# Substitutions in a minibinder against a bacterial HIT domain-containing protein

Target, a HIT domain-containing protein from Bacteria: MIDIAKFREGTFKADRIGSALRGENPTMLSRMRSGFVFMMDVQFLPGWCVLTAYPQVKDLTTLPAEKRVEFLTDMHILGEAIETVTQPVRMNYSILGNTDQYLHAHVHPRYVWEAPDRLKQPAWFYAQEEYWRNPKWLLNEEHIELASNIAEKLETLKQAYY

Starting design, an 81-residue minibinder: MKESDEEFIEELKENVLEELEQEKKPAEIWKKGGMAKLFKRGVGQAIIDLAKKAGRYSEKIYERVDELADEIVEKYFKKYK

This is the structural model for those sequences.
């Protein structure tokens, strides 16, 4: 379960994977076969999650083929969980790595309330000042129910897929 | 010709509602509890974004955004039960 008080303390940011392994990461939703699922720190699109590979690897093609399929399957499981809970217009999936240079996937909904010209563009185009860096969108108590619903659905889907 | 602030606000409400109406059956999870608050916040931000894009974002809109979002969301959920 997410822990908003510990999230605000912020000490987990120094070692997100290590804190997850110790059961101390306040944003962790689930341990997957390929890594960990976290709620993203900033929730201007509620339900935005990150699947981070563990053990840490550079990128998708560094993994053996079987492990690539495992990571992509886990990414799909996460997308299905978020989609089921939030019923968005569309799910977006991004495996990048230019800034944080390790294998991770952003998986997030797109909503009917988004302005039309924003809905036609990648969510990365949302302005830094008004969205990505704006404290008003930080994970908070209003997201506890959402996070709990996603985590519960992830456990159900893992039983079906694994 | 610029319309009055009140005419612009009414047009803004209609535009946001029209966007929401592209989904004729809102997911039930968004209608209650903390999830409803998140939905309302999203609608409020859409109001701000559209006003800024039109060059008409103002303190009047800032002060009313929560009220406007409530009105839009309530109308949408009632219309598409």

Every structure and every binding outcome described here was computed, and none was measured.

1. The first design carried E23M, G34L and V43G, and its predicted affinity fell far below that of the template, here the starting design. In the template, loop residue E23 lay against the target's V112, the backbone of G34 hydrogen-bonded to the target's E145, and V43 on helix 3 made slight contact with W113. The model could not place the altered binder with confidence, so its new contacts cannot be read. Leucine's added bulk at the close-fitting G34 may have contributed, but the three substitutions were not separated. The template stayed as it was.

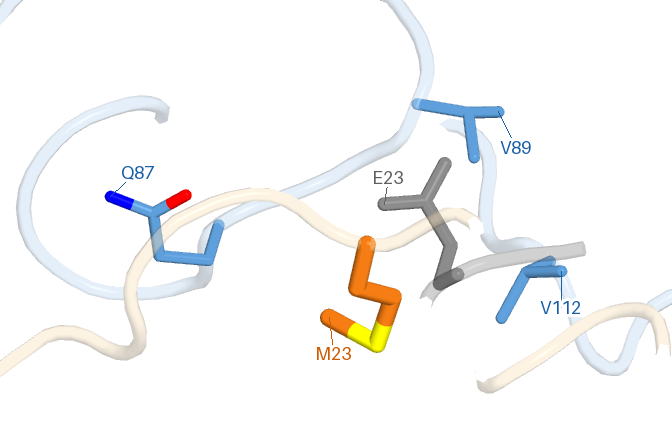
Close-up of E23M, with the old side chain in gray, the new one in orange and the target's Q87, V89 and V112 in blue. Throughout, dashed lines are the polar contacts of just the one model drawn; the description keeps to bonds found in a majority of the models.

2. The next design made one substitution, A46S, and was predicted to boost binding. On helix 3, A46 had only grazed the target's W113. S46 hydrogen-bonded to the backbone of W113, probably because serine's small hydroxyl adds a polar group that alanine lacks. A46S was carried into the template.

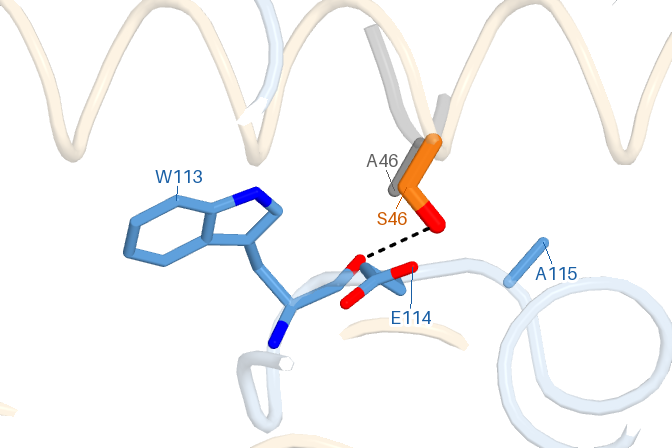
Close-up of A46S beside the target's W113, E114 and A115.

3. Q22N, E23H, W30L and K53S were then combined, and the design ranked lower in predicted binding. W30, on helix 2, had hydrogen-bonded to the backbone of the target's T86 and rested against T86, Y111 and W113; L30 held none of these. S53 lost the salt bridge that K53 had formed with D117, while H23 kept V112 and added V89. Position 22 had no steady contact either way. Losing a large aromatic side chain and a charge pair may explain the drop, though the substitutions' shares are unknown. The template was kept.

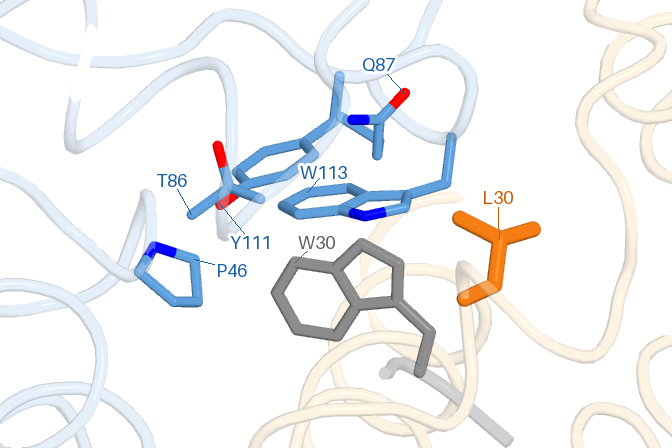
Close-up of W30L with the target's P46, T86, Q87, Y111 and W113.

4. A design with E21I, W30L, M35L and I72V was expected to reduce affinity by a large margin. In the template, W30 made the contacts just described and M35, at the start of helix 3, lay against the target's L146; E21 and I72 had no steady contact. The altered complex was not modelled with confidence, so what replaced those contacts is unclear. Loss of the tryptophan's aromatic surface is a plausible factor, but not an isolated one. None of the four was adopted.

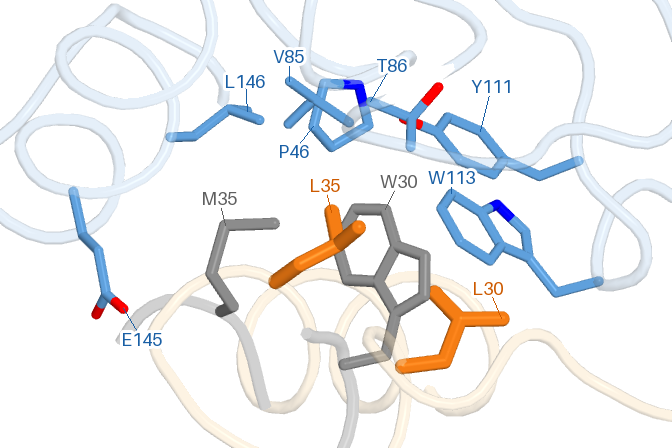
Close-up of W30L and M35L with the target's P46, V85, T86, Y111, W113, E145 and L146.

5. E19R was tested alone, and predicted affinity held level. On helix 1, E19 had rested against the target's P116. R19 kept that contact and hydrogen-bonded to the backbone of V112 and E114. Nearby, W30 gained P46, R41 gained K136 and V43 gained W113. The added contacts do not explain why the ranking failed to move. The template still had E19.

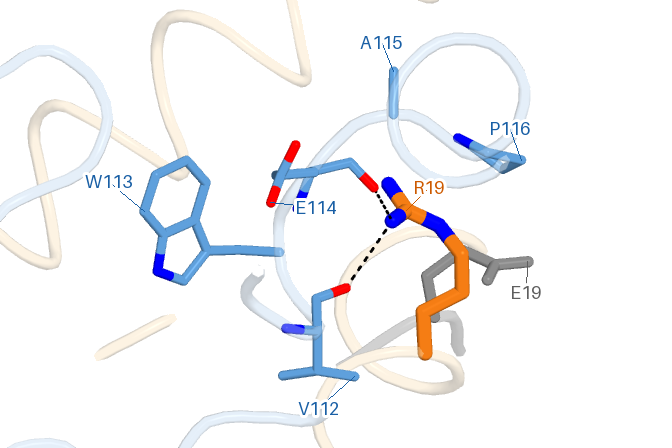
Close-up of E19R near the target's V112, W113, E114, A115 and P116.

6. With E23H as its only substitution, the next design was predicted to diminish binding. H23 kept E23's contact with V112 and hydrogen-bonded to the backbone of the target's Q87. On contacts alone this looks like a gain, so they do not account for the decline. E23 remained in the template.

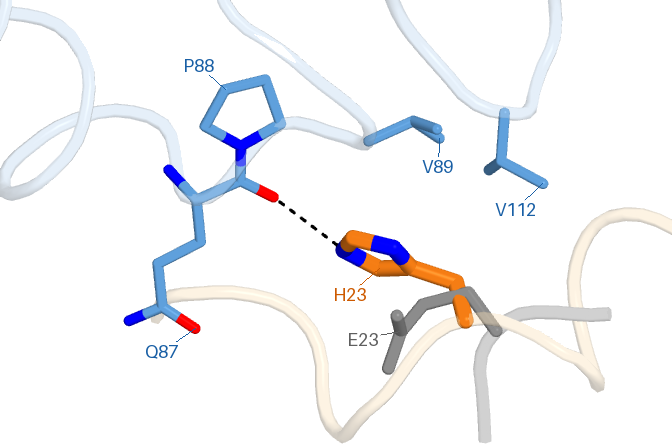
Close-up of E23H with the target's Q87, P88, V89 and V112.

7. E19R, R41K and L50Q came together, and the modelled interface improved. R19 again hydrogen-bonded to the backbone of the target's V112 and E114 while touching P116. K41 retained R41's salt bridge with E142, its hydrogen bond to the backbone of K136 and its contact with W137, as might be expected when one positive side chain replaces another. Q50 lay against A115 and P116, where L50 had only brushed A115. E19R had been neutral alone on this same template, so the gain came from the other two or from the combination. All three joined the template.

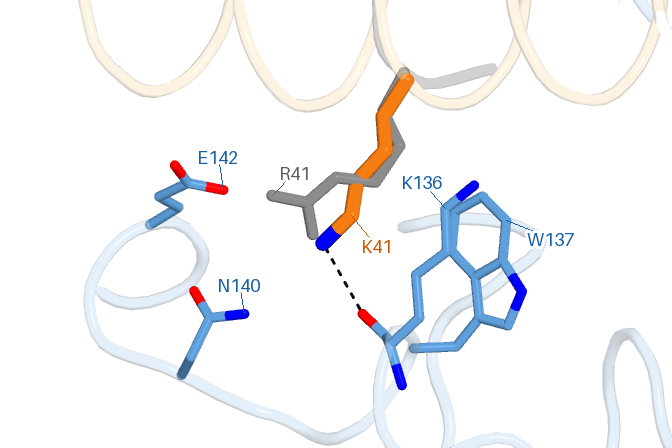
Close-up of R41K beside the target's K136, W137, N140 and E142.

8. L20M, M35I, F39N and Q50Y produced a design whose predicted affinity fell steeply. Y50 had no steady contact, losing Q50's hold on the target's A115 and P116. I35 kept L146 but not E145, and M20 met V112 instead of W113. N39 still touched W113 and hydrogen-bonded to it, while W30 shifted from T86 and Y111 towards V112 and W113. Swapping F39's aromatic ring for a small polar group may have weakened a nonpolar contact, but four substitutions changed at once. The template was unchanged.

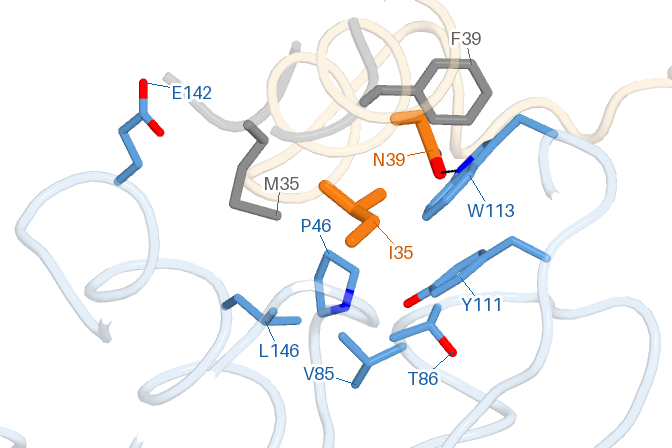
Close-up of M35I and F39N with the target's P46, V85, T86, Y111, W113, E142 and L146.

9. The design bearing L20Y, I29V and K32H ranked lower in predicted binding. Y20 contacted the target's V112 rather than W113. V29 kept V85 but exchanged N149 for T86, and H32 met E145 more firmly than K32 had. Elsewhere, W30 lost its packing against T86 and Y111, and M35 lost E145. These losses may outweigh the local gains, but no single substitution can be blamed. The template kept L20, I29 and K32.

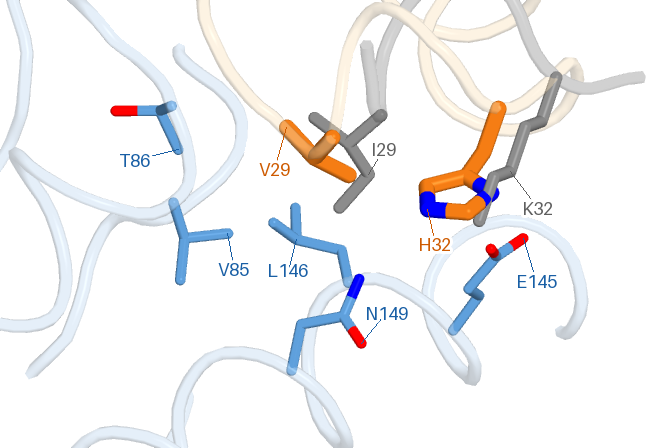
Close-up of I29V and K32H with the target's V85, T86, E145, L146 and N149.

10. E23H was tried alone again, now on the updated template, and expected affinity was essentially unchanged. H23 touched the target's V89 as well as V112, whereas E23 had touched only V112. The same substitution had looked unfavorable earlier, so its predicted effect seems to depend on the surrounding sequence. It was not carried forward from this design.

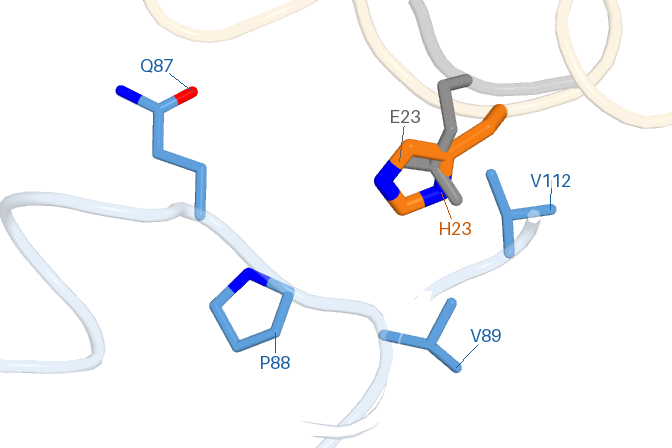
Close-up of E23H on the updated template, with the target's Q87, P88, V89 and V112.

11. E23H, G33S, F39L and K81A were combined, and the design was expected to enhance affinity. H23 hydrogen-bonded to the backbone of the target's Q87 and lay against V89 and V112. S33 lightly touched E145 and N149, and L39 preserved F39's contact with W113, consistent with both side chains being nonpolar. Position 81, at the chain's end, had no steady contact before or after. E23H had been neutral alone on this template, so credit lies with the others or with the combination. All four entered the template.

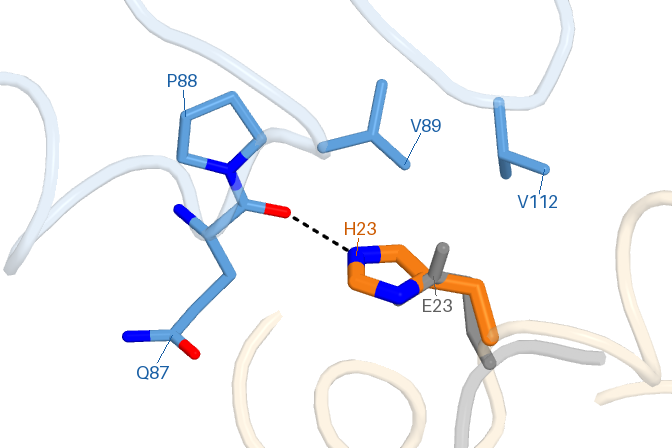
Close-up of E23H, from the design that also carried G33S, F39L and K81A, with the target's Q87, P88, V89 and V112.

12. W30Q was made alone, and predicted affinity dropped sharply. Q30 hydrogen-bonded to the backbone of the target's T86 and Q87 and rested against Q87, but W30's contact with W113 was gone. S33 gained V85 and L20 gained W113. The likely reason is that a polar glutamine cannot replace tryptophan's broad aromatic surface, even with an extra hydrogen bond. W30 stayed in the template.

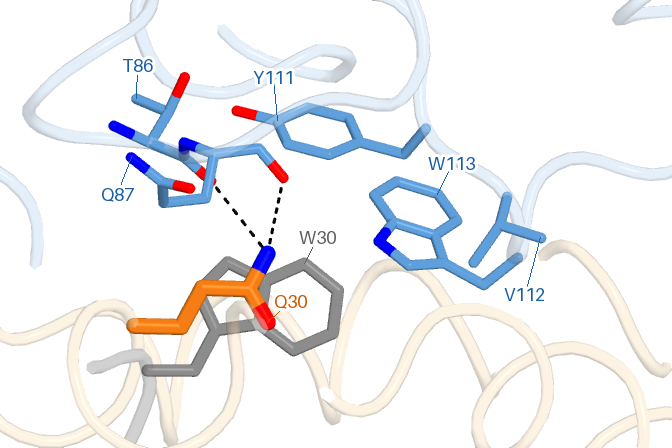
Close-up of W30Q with the target's T86, Q87, Y111, V112 and W113.

13. For the design with L38R, K41W and Q45L, the modelled interface deteriorated badly. All three positions lie on helix 3. In the template, L38 rested against the target's P46 and H143, K41 formed a salt bridge with E142, and Q45 hydrogen-bonded to K136 while touching Y131 and W137. The new complex had no reliable placement. Tryptophan cannot form K41's charge pair, which may have hurt, but the effects cannot be separated. The template was retained.

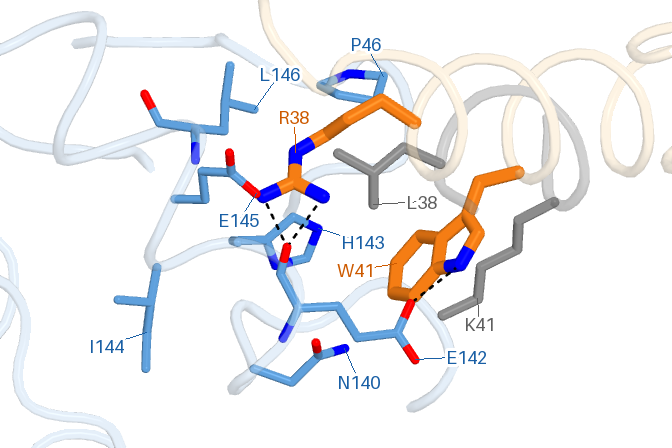
Close-up of L38R and K41W with the target's P46, N140, E142, H143, I144, E145 and L146.

14. L38Y, alone, left predicted affinity about where it was. Y38 kept the target's P46 and H143, added L146 and hydrogen-bonded to the backbone of E142. Meanwhile M35 lost L146, and K41 lost its contacts with K136. These gains and losses may roughly cancel. The template kept L38.

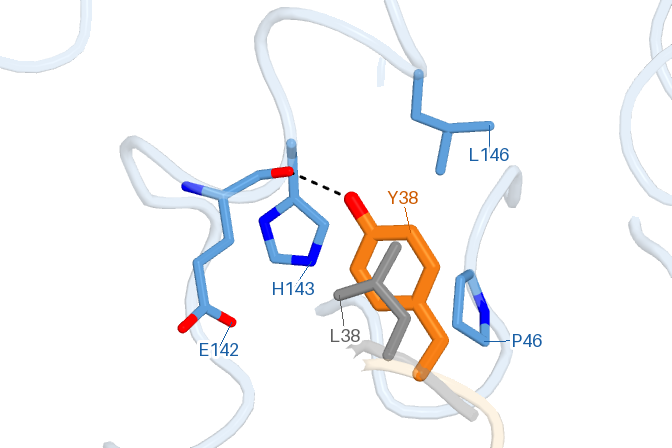
Close-up of L38Y with the target's P46, E142, H143 and L146.

15. L20H, I29M and D49H were combined, and the design was predicted to diminish binding greatly. On helix 3, D49 had formed a salt bridge with the target's R118 and a hydrogen bond to Y131. H49 instead hydrogen-bonded to D117 and lay against A115, D117 and R118. H20 met V112 and W113 more firmly than L20 had, while M29 made only light contact. Losing the negative charge opposite R118 is a plausible cause, though not an isolated one. The template did not change.

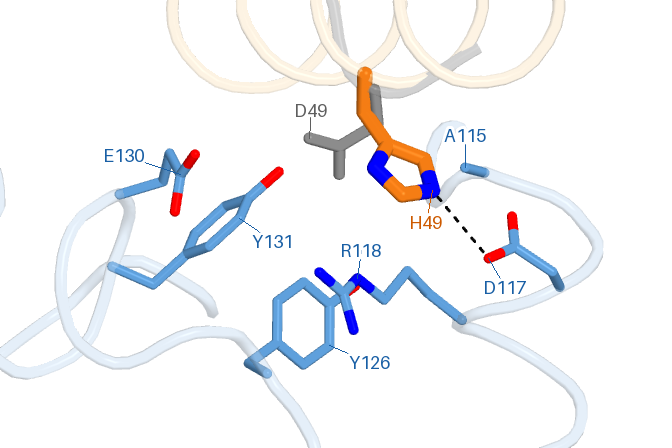
Close-up of D49H with the target's A115, D117, R118, Y126, E130 and Y131.

16. L20Y was then made alone, and the design ranked much lower in predicted binding. Y20 contacted the target's V112 and W113 more firmly than L20. Yet R19 lost its hydrogen bond to the backbone of E114, W30 lost W113, and D49 lost its salt bridge with R118. Tyrosine's larger size may have disturbed these neighbors. L20 was kept.

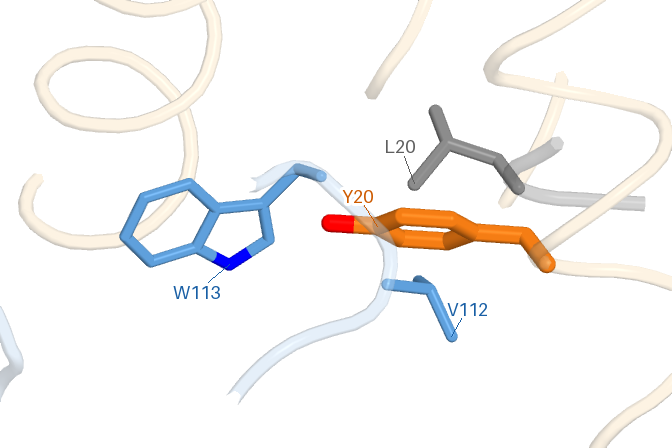
Close-up of L20Y beside the target's V112 and W113.

17. The design with R19G, I29V, V43A and K52G had a far lower predicted affinity. G19 only grazed the target's V112, losing R19's backbone hydrogen bonds and its contact with P116. G52 lost K52's salt bridge with E130, and V29 and A43 made only light contacts. Glycine has no side chain to supply such interactions, which may explain part of the fall. The template was left intact.

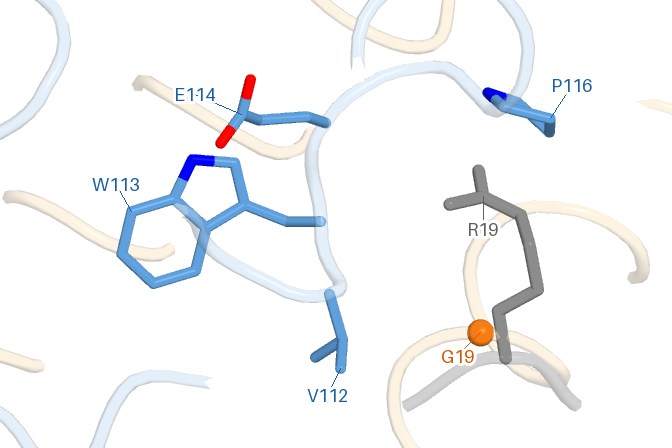
Close-up of R19G with the target's V112, W113, E114 and P116.

The best design overall was the one that introduced E23H, G33S, F39L and K81A, on top of A46S, E19R, R41K and L50Q. It was predicted to bind far better than the starting design.

Final design: MKESDEEFIEELKENVLERLEQHKKPAEIWKKSGMAKLLKKGVGQSIIDQAKKAGRYSEKIYERVDELADEIVEKYFKKYA

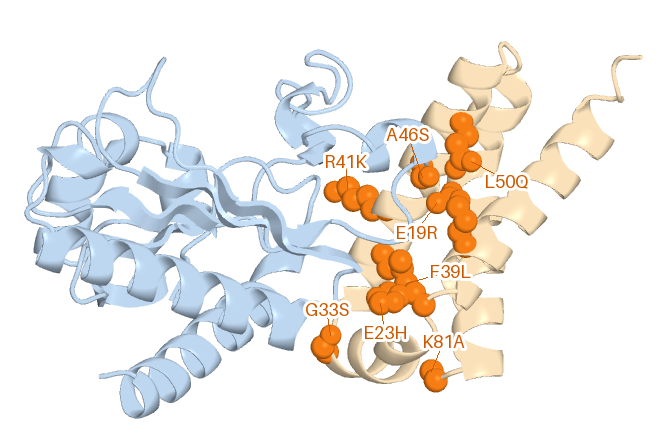
The whole final complex, with the target in pale blue, the binder in pale orange and the side chains that differ from the start as orange spheres.

What this target wants, as far as the predictions show, is a nonpolar and aromatic core ringed by matched charges and small polar groups. They most clearly favor tryptophan at 30, near the target's T86 and W113: glutamine alone was strongly unfavorable, and leucine appeared only in designs that fell. They also favor leucine at 20, where tyrosine alone cost much despite firmer local contact. Position 38 tolerated leucine or tyrosine, and position 39 accepted phenylalanine or leucine against W113.

Around that core, serine at 46 has the clearest support, reaching the backbone of W113. A positive side chain at 41 suits E142, and the models also pair K52 with E130 and D49 with R118, though replacements at 49 and 52 were tested only in groups. Arginine at 19 and glutamine at 50 belong to the best design, but arginine was neutral alone and glutamine was never isolated. Histidine at 23 depended on context.

The predictions advise against giving up the tryptophan at 30, enlarging residue 20 to tyrosine, or removing several charged contacts together. They also caution against counting contacts as proof: several designs gained local interactions without any predicted gain in affinity.